A protein surface that mixes exposed methionines and a phenylalanine with lysines and carboxylates poses two chemical problems at once. A binder has to cover the greasy side chains while leaving the charges with either water or a suitable partner. The site here, on an SCP2 domain-containing protein from Chloroflexota, was such a surface, built from helices and adjoining loops.

Target sequence: MPPTIKELMTEVIKTAFVPEKAAGVDTVVQFKFTGSQASDWFVVIKDQTCECTEGLHASPRMTMTADSDDYIKIATGEMDATMAFMKGKVKVAGDMGVALSMGKYFKFGKES

Starting antibody Fv: VH: EVQLQESGTELVKPGASVKISCKASGYDLNEHIIHWVKQRPEQGLEWIGYIFPLLGAIKYNEKFKVKATLTADQSSSTAYMQLNSLTSEDSAVYFCKRVILFQPAIEYWGQGTTLTVSS VL: DIELTQSPSSLSASLGGKVTITCKASQDIEKELGWYQHKPGKGPRLLIHYASSLLPGIPSRFRGSGSGRDYSFSISNLEGGDIATYYCLQYFNLLTFGGGTKLEIK

All structures and outcomes described here were computed, and none was measured. Binder residues carry H: for the heavy chain or L: for the light, numbered sequentially along each chain, while target residues have no prefix.

At the start, the heavy-chain loops lay against T82, M83, F85, M86 and L100, while the light chain met M83, K87 and K89. Each variant carried one script-chosen edit and was compared with the parent sequence, meaning the best design up to that point.

H:L55Y, in CDR-H2, ranked higher than the parent sequence. The leucine had only grazed L100, and the tyrosine grazed both L100 and G103, while H:P104 lost its contact with M86. The larger ring may have covered this edge of the site better, though such light contacts explain little. The edit was kept.

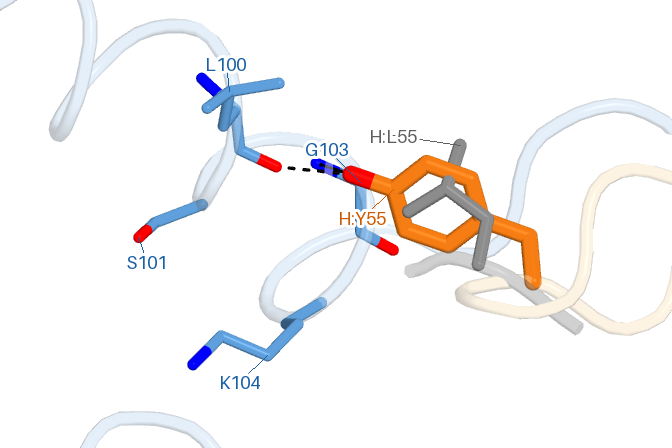
H:L55Y near L100, G103 and K104, with the old side chain gray, the new one orange and target residues blue. Here and below, any dashes link polar atoms that lie close in one sampled model; the text counts only contacts that most of the models share.

H:V99I, in CDR-H3, ranked far lower. The valine had rested against M86, but the isoleucine found no stable contact with the target. H:Y50 also lost M83, and H:F102 lost M96. An extra methylene seems a small addition, yet in a snug spot it could displace neighboring side chains, which would account for the wider damage.

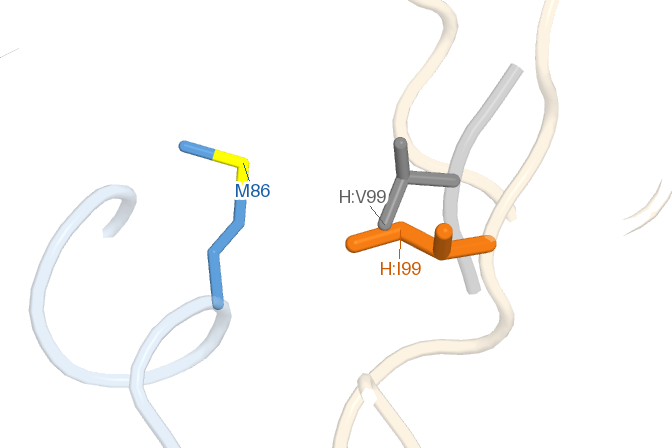
H:V99I beside target M86.

With H:A57Q, in CDR-H2, the ranking held level. The alanine had only brushed T82, whereas the glutamine hydrogen-bonded to D80 and T82. In addition, H:K59 gained a salt bridge to D80 and H:Y50 reached M86. New polar bonds replace bonds to water, so their net value can be small, as it perhaps was here. The parent sequence stayed.

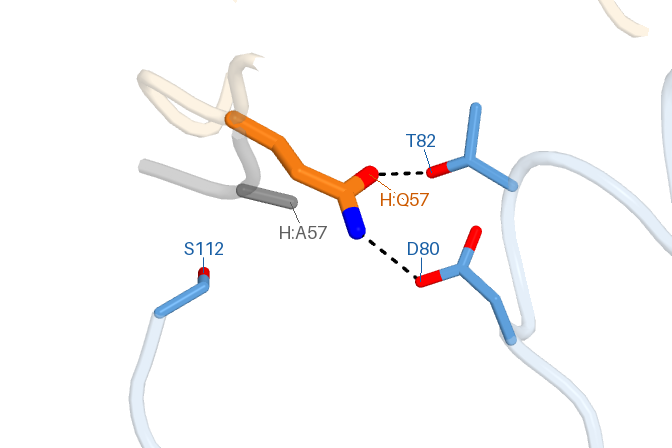
H:A57Q with target D80 and T82.

H:E31Q, in CDR-H1, also left the ranking about the same. Both side chains merely skimmed L100. The glutamate had no charged partner on the target, so neutralizing it probably mattered little, and the edit was dropped.

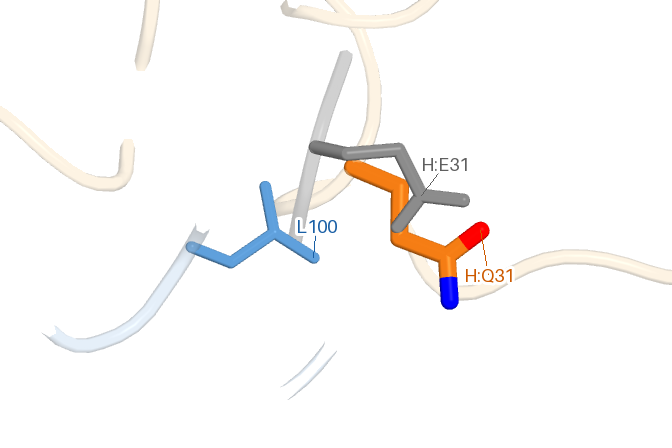
H:E31Q near target L100.

The H:Y50K variant, edited in CDR-H2, fell far below the parent sequence. The tyrosine had hydrogen-bonded to D80 and lain against T82 and M83, but with lysine the complex could not be placed reliably. A positive charge near D80 might look attractive, yet a flexible lysine presumably could not replace a ring that offered both a flat packing surface and a hydroxyl.

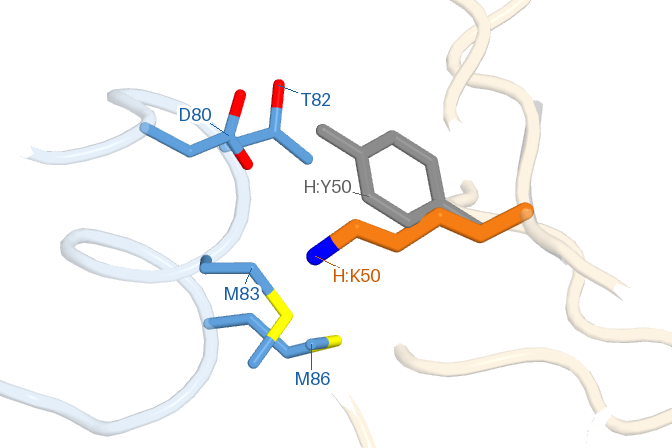
H:Y50K, laid onto the earlier design's pose, with D80, T82, M83 and M86.

L:Y91D, in CDR-L3, ranked higher and became the parent sequence. The tyrosine had leaned on K87, whereas the aspartate made a backbone hydrogen bond to it, and the pose shifted. H:H35 moved from M86 to M83, and H:Y50 gained packing against D80 and a hydrogen bond to T82. Meanwhile H:I33 lost T82 and H:F102 lost V92. A negative charge near the lysine may have helped, as may the resettled interface.

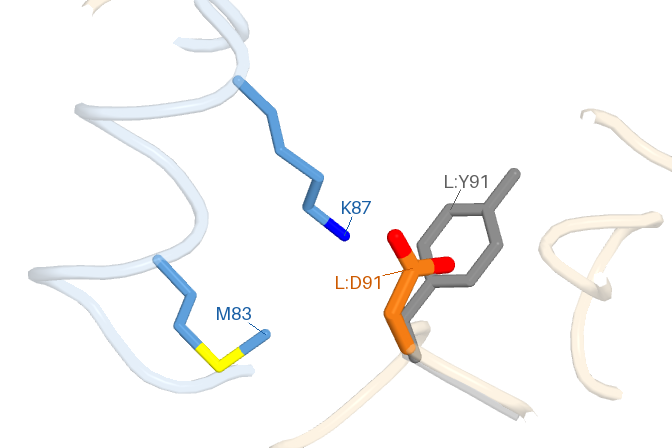
L:Y91D with M83 and K87, the old binder laid onto the new pose.

H:F102H, in CDR-H3, raised the ranking again. The phenylalanine had packed against F85 and shared a backbone-to-backbone hydrogen bond with M86. The histidine preserved that bond, added one to the backbone of F85 and settled against G88. Where a helix gives way to a loop, backbone carbonyls are often exposed, and a ring that can donate a hydrogen bond probably suited this spot better than a purely nonpolar one. The edit was carried forward.

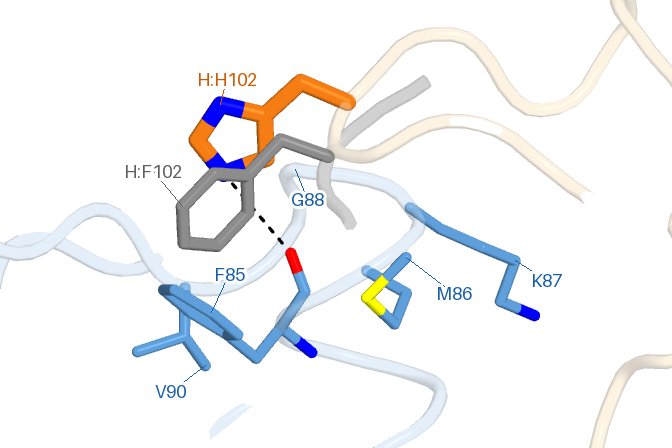
H:F102H among target F85, M86, K87 and G88.

H:F52L, in CDR-H2, made no real difference to the ranking. The phenylalanine had covered T82, F85 and M86, and the leucine held T82 and M86 while losing F85. A smaller hydrophobe appeared to be enough, but the parent sequence kept its ring.

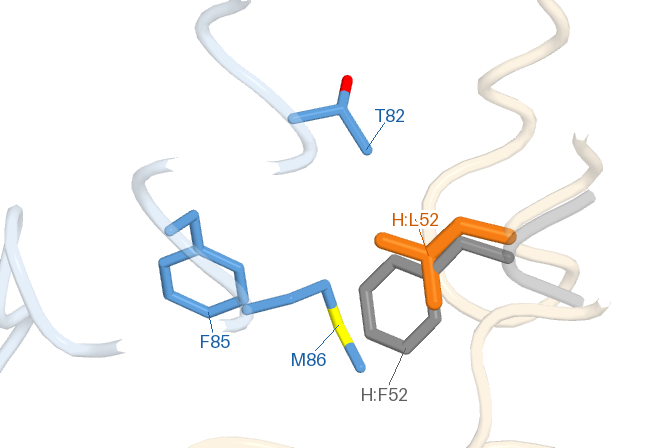
H:F52L facing T82, F85 and M86.

H:F52Y likewise ranked level with the parent sequence and was set aside. The tyrosine reproduced the phenylalanine's packing against T82, F85 and M86. Its hydroxyl picked up no hydrogen bond to the target, which suggests that the ring did the work.

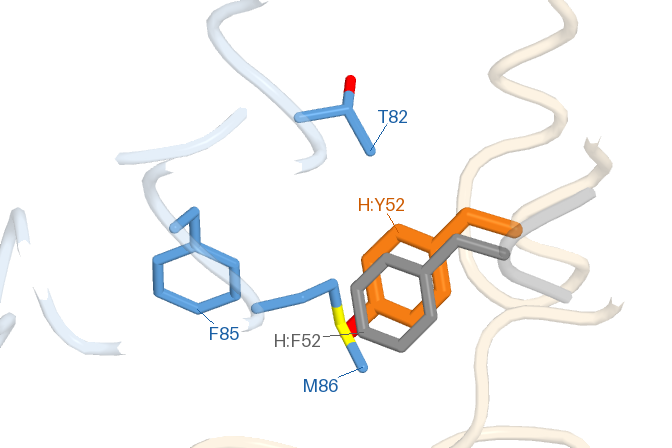
H:F52Y facing T82, F85 and M86.

The reversion H:Y55L ranked about the same. By now the tyrosine lay against M96 and L100, and the restored leucine met F85 and L100 instead. The tyrosine's earlier advantage was no longer evident, possibly because the shifted pose let either residue find nonpolar surface. An edit's value can depend on the design around it. The tyrosine stayed.

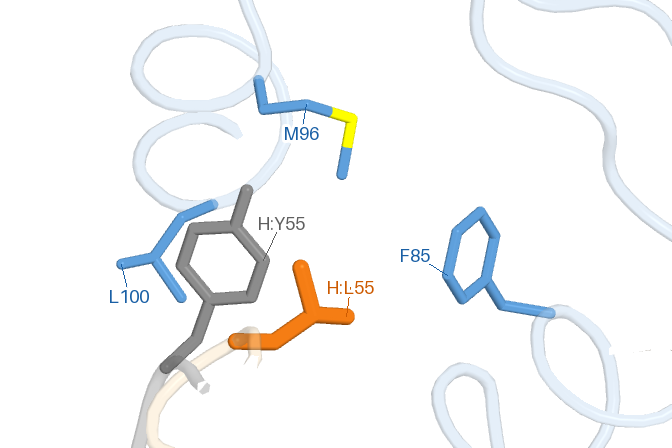
H:Y55L with target F85, M96 and L100.

H:A57T left the ranking unmoved and was not adopted. Like the alanine, the threonine made only glancing contact with T82. Taken with the glutamine variant, this suggested a peripheral position with room for different side chains.

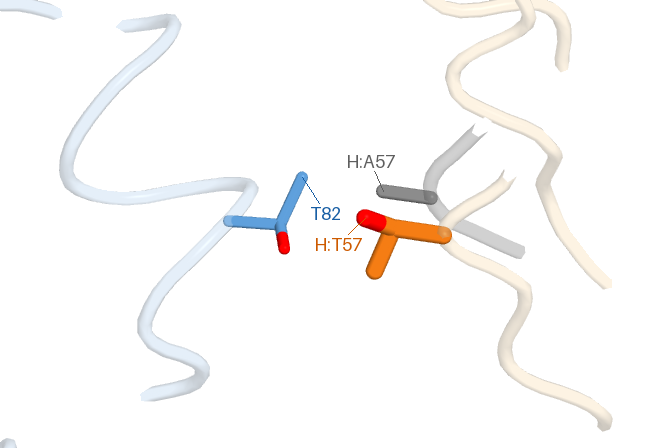
H:A57T near target T82.

For H:L101M, in CDR-H3, the outcome was another tie. The methionine covered F85 and M86 just as the leucine had, and neighboring H:H102 gained packing against both. One aliphatic side chain apparently served as well as the other on this greasy patch, and the leucine remained.

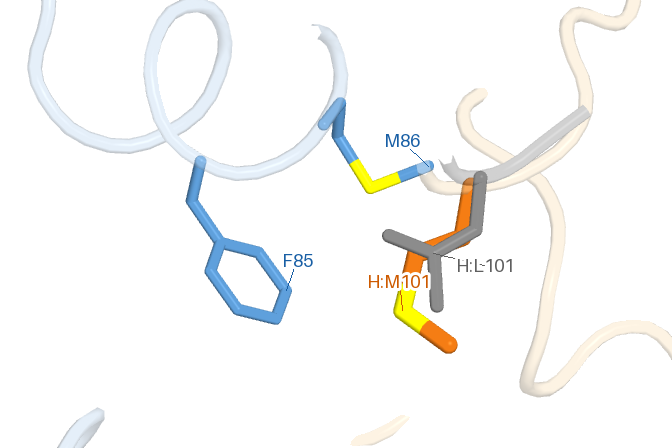
H:L101M against F85 and M86.

L:L95Y, in CDR-L3, ranked alongside the parent sequence. Leucine and tyrosine both rested on M83. The larger ring found no further partner, which may be why it brought no gain, and it was not kept.

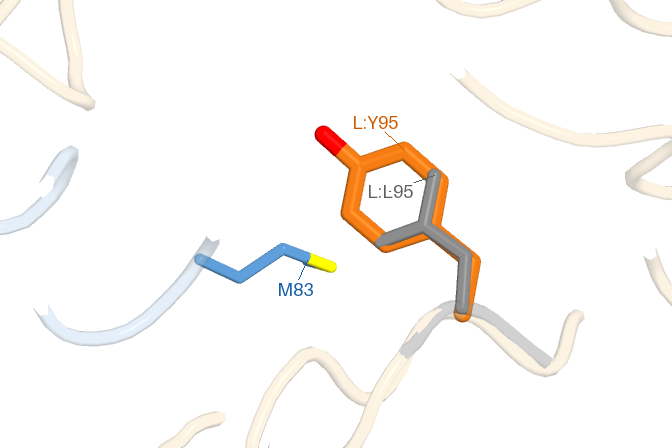
L:L95Y beside target M83.

H:Y55I produced no clear change in rank. The isoleucine retained the tyrosine's contact with L100 but not with M96, and L:L95 lost M83. Neither contact seemed essential on this evidence, though the parent sequence stood.

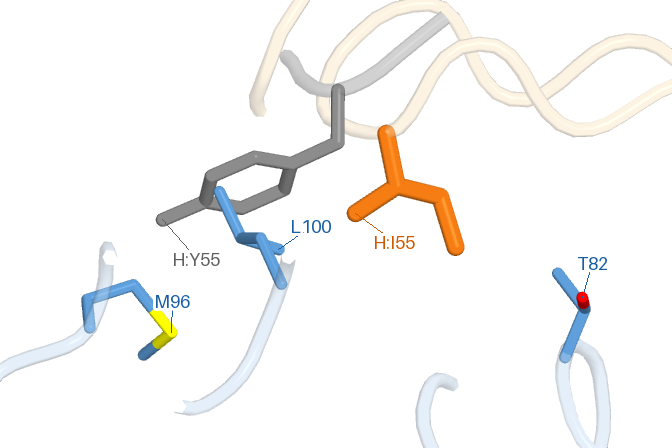
H:Y55I with T82, M96 and L100.

H:Y55V also came out level and was dropped. Even the short valine reached L100, while giving up M96. Contact with L100 was common to tyrosine, leucine, isoleucine and valine, so modest nonpolar cover there was probably sufficient in this pose.

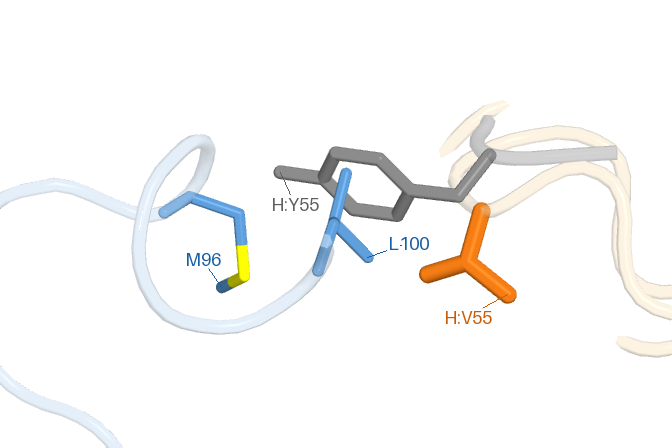
H:Y55V with M96 and L100.

The ranking was indifferent to H:I100V, in CDR-H3. Isoleucine and valine each only grazed M86, so the lost methylene had presumably contributed little. The same difference in size had mattered greatly next door at H:99, where the valine packed against the target. The isoleucine was retained.

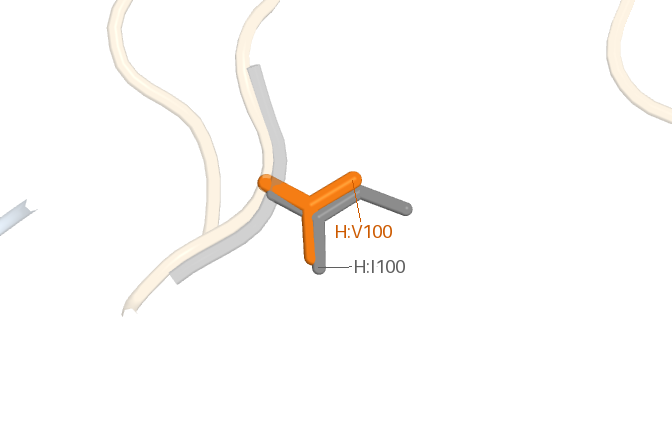
H:I100V, with no target residue close enough to be drawn.

L:D91S ranked lower than the parent sequence. The serine made the same backbone hydrogen bond to K87 as the aspartate, so the contacts alone do not explain the drop. Since aspartate outranked both a large and a small neutral residue here, attraction to the nearby lysine is a reasonable inference, although no direct salt bridge was seen. The aspartate stayed.

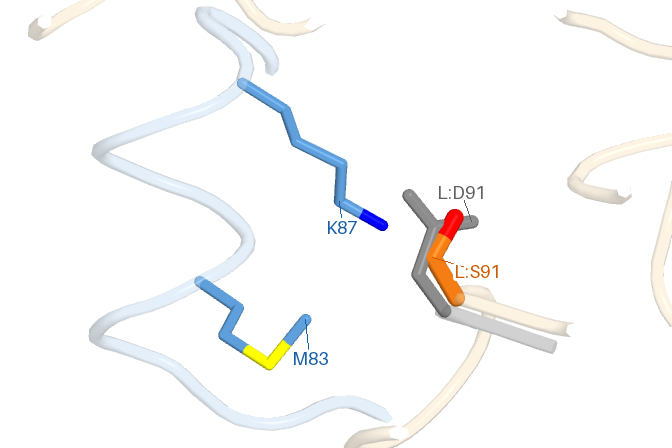
L:D91S with target M83 and K87.

H:I33L, in CDR-H1, ranked about the same and was not kept. Both isomers lay against M86, though L:L95 lost M83 in the variant. Nonpolar bulk seemed to matter more here than where the side chain branched.

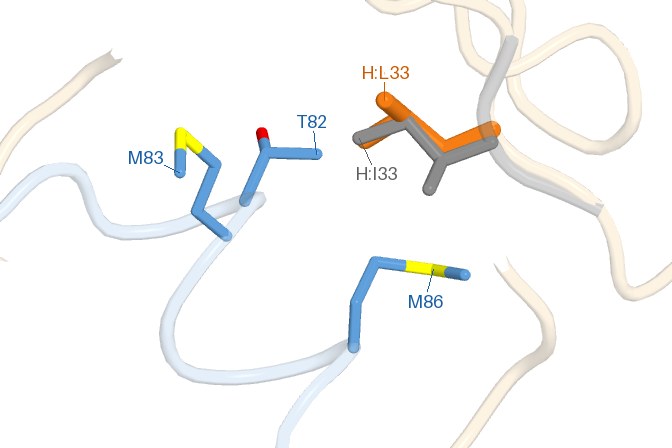
H:I33L with T82, M83 and M86.

The best design overall combined H:L55Y, L:Y91D and H:F102H. It ranked far higher than the starting antibody, and its interface was predicted with confidence.

Final sequence: VH: EVQLQESGTELVKPGASVKISCKASGYDLNEHIIHWVKQRPEQGLEWIGYIFPLYGAIKYNEKFKVKATLTADQSSSTAYMQLNSLTSEDSAVYFCKRVILHQPAIEYWGQGTTLTVSS VL: DIELTQSPSSLSASLGGKVTITCKASQDIEKELGWYQHKPGKGPRLLIHYASSLLPGIPSRFRGSGSGRDYSFSISNLEGGDIATYYCLQDFNLLTFGGGTKLEIK

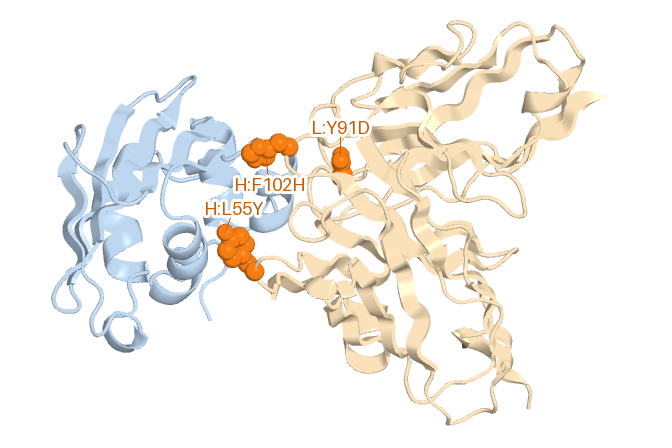
The whole final complex, with the target pale blue, the binder pale orange and side chains that differ from the start as orange spheres.

For this target, the predictions favor a nonpolar center with well-placed polar groups around it. H:I33, H:F52 and H:L101 covered M86, the latter two also reaching F85, while H:H35 and L:L95 met M83 and H:Y55 covered M96 and L100. Positions H:33, H:52, H:55, H:101 and L:95 accepted other hydrophobic or aromatic side chains without further gain.

The more selective positions called for tyrosine at H:50, against D80, T82 and M83, a small valine at H:99, histidine at H:102 to bond with the backbone of F85, and aspartate at L:91 near K87. Salt bridges completed the modelled rim, pairing L:E32 with K87 and K89, L:E30 with K73 and H:K59 with D80. None of these pairs was tested by an edit, nor was the possible repulsion between L:E30 and D70.

The predictions argue against extra bulk at H:99, lysine in place of the ring at H:50, and loss of the negative charge at L:91. They also give no reason to chase additional hydrogen bonds from H:57, where more contacts did not bring a higher rank.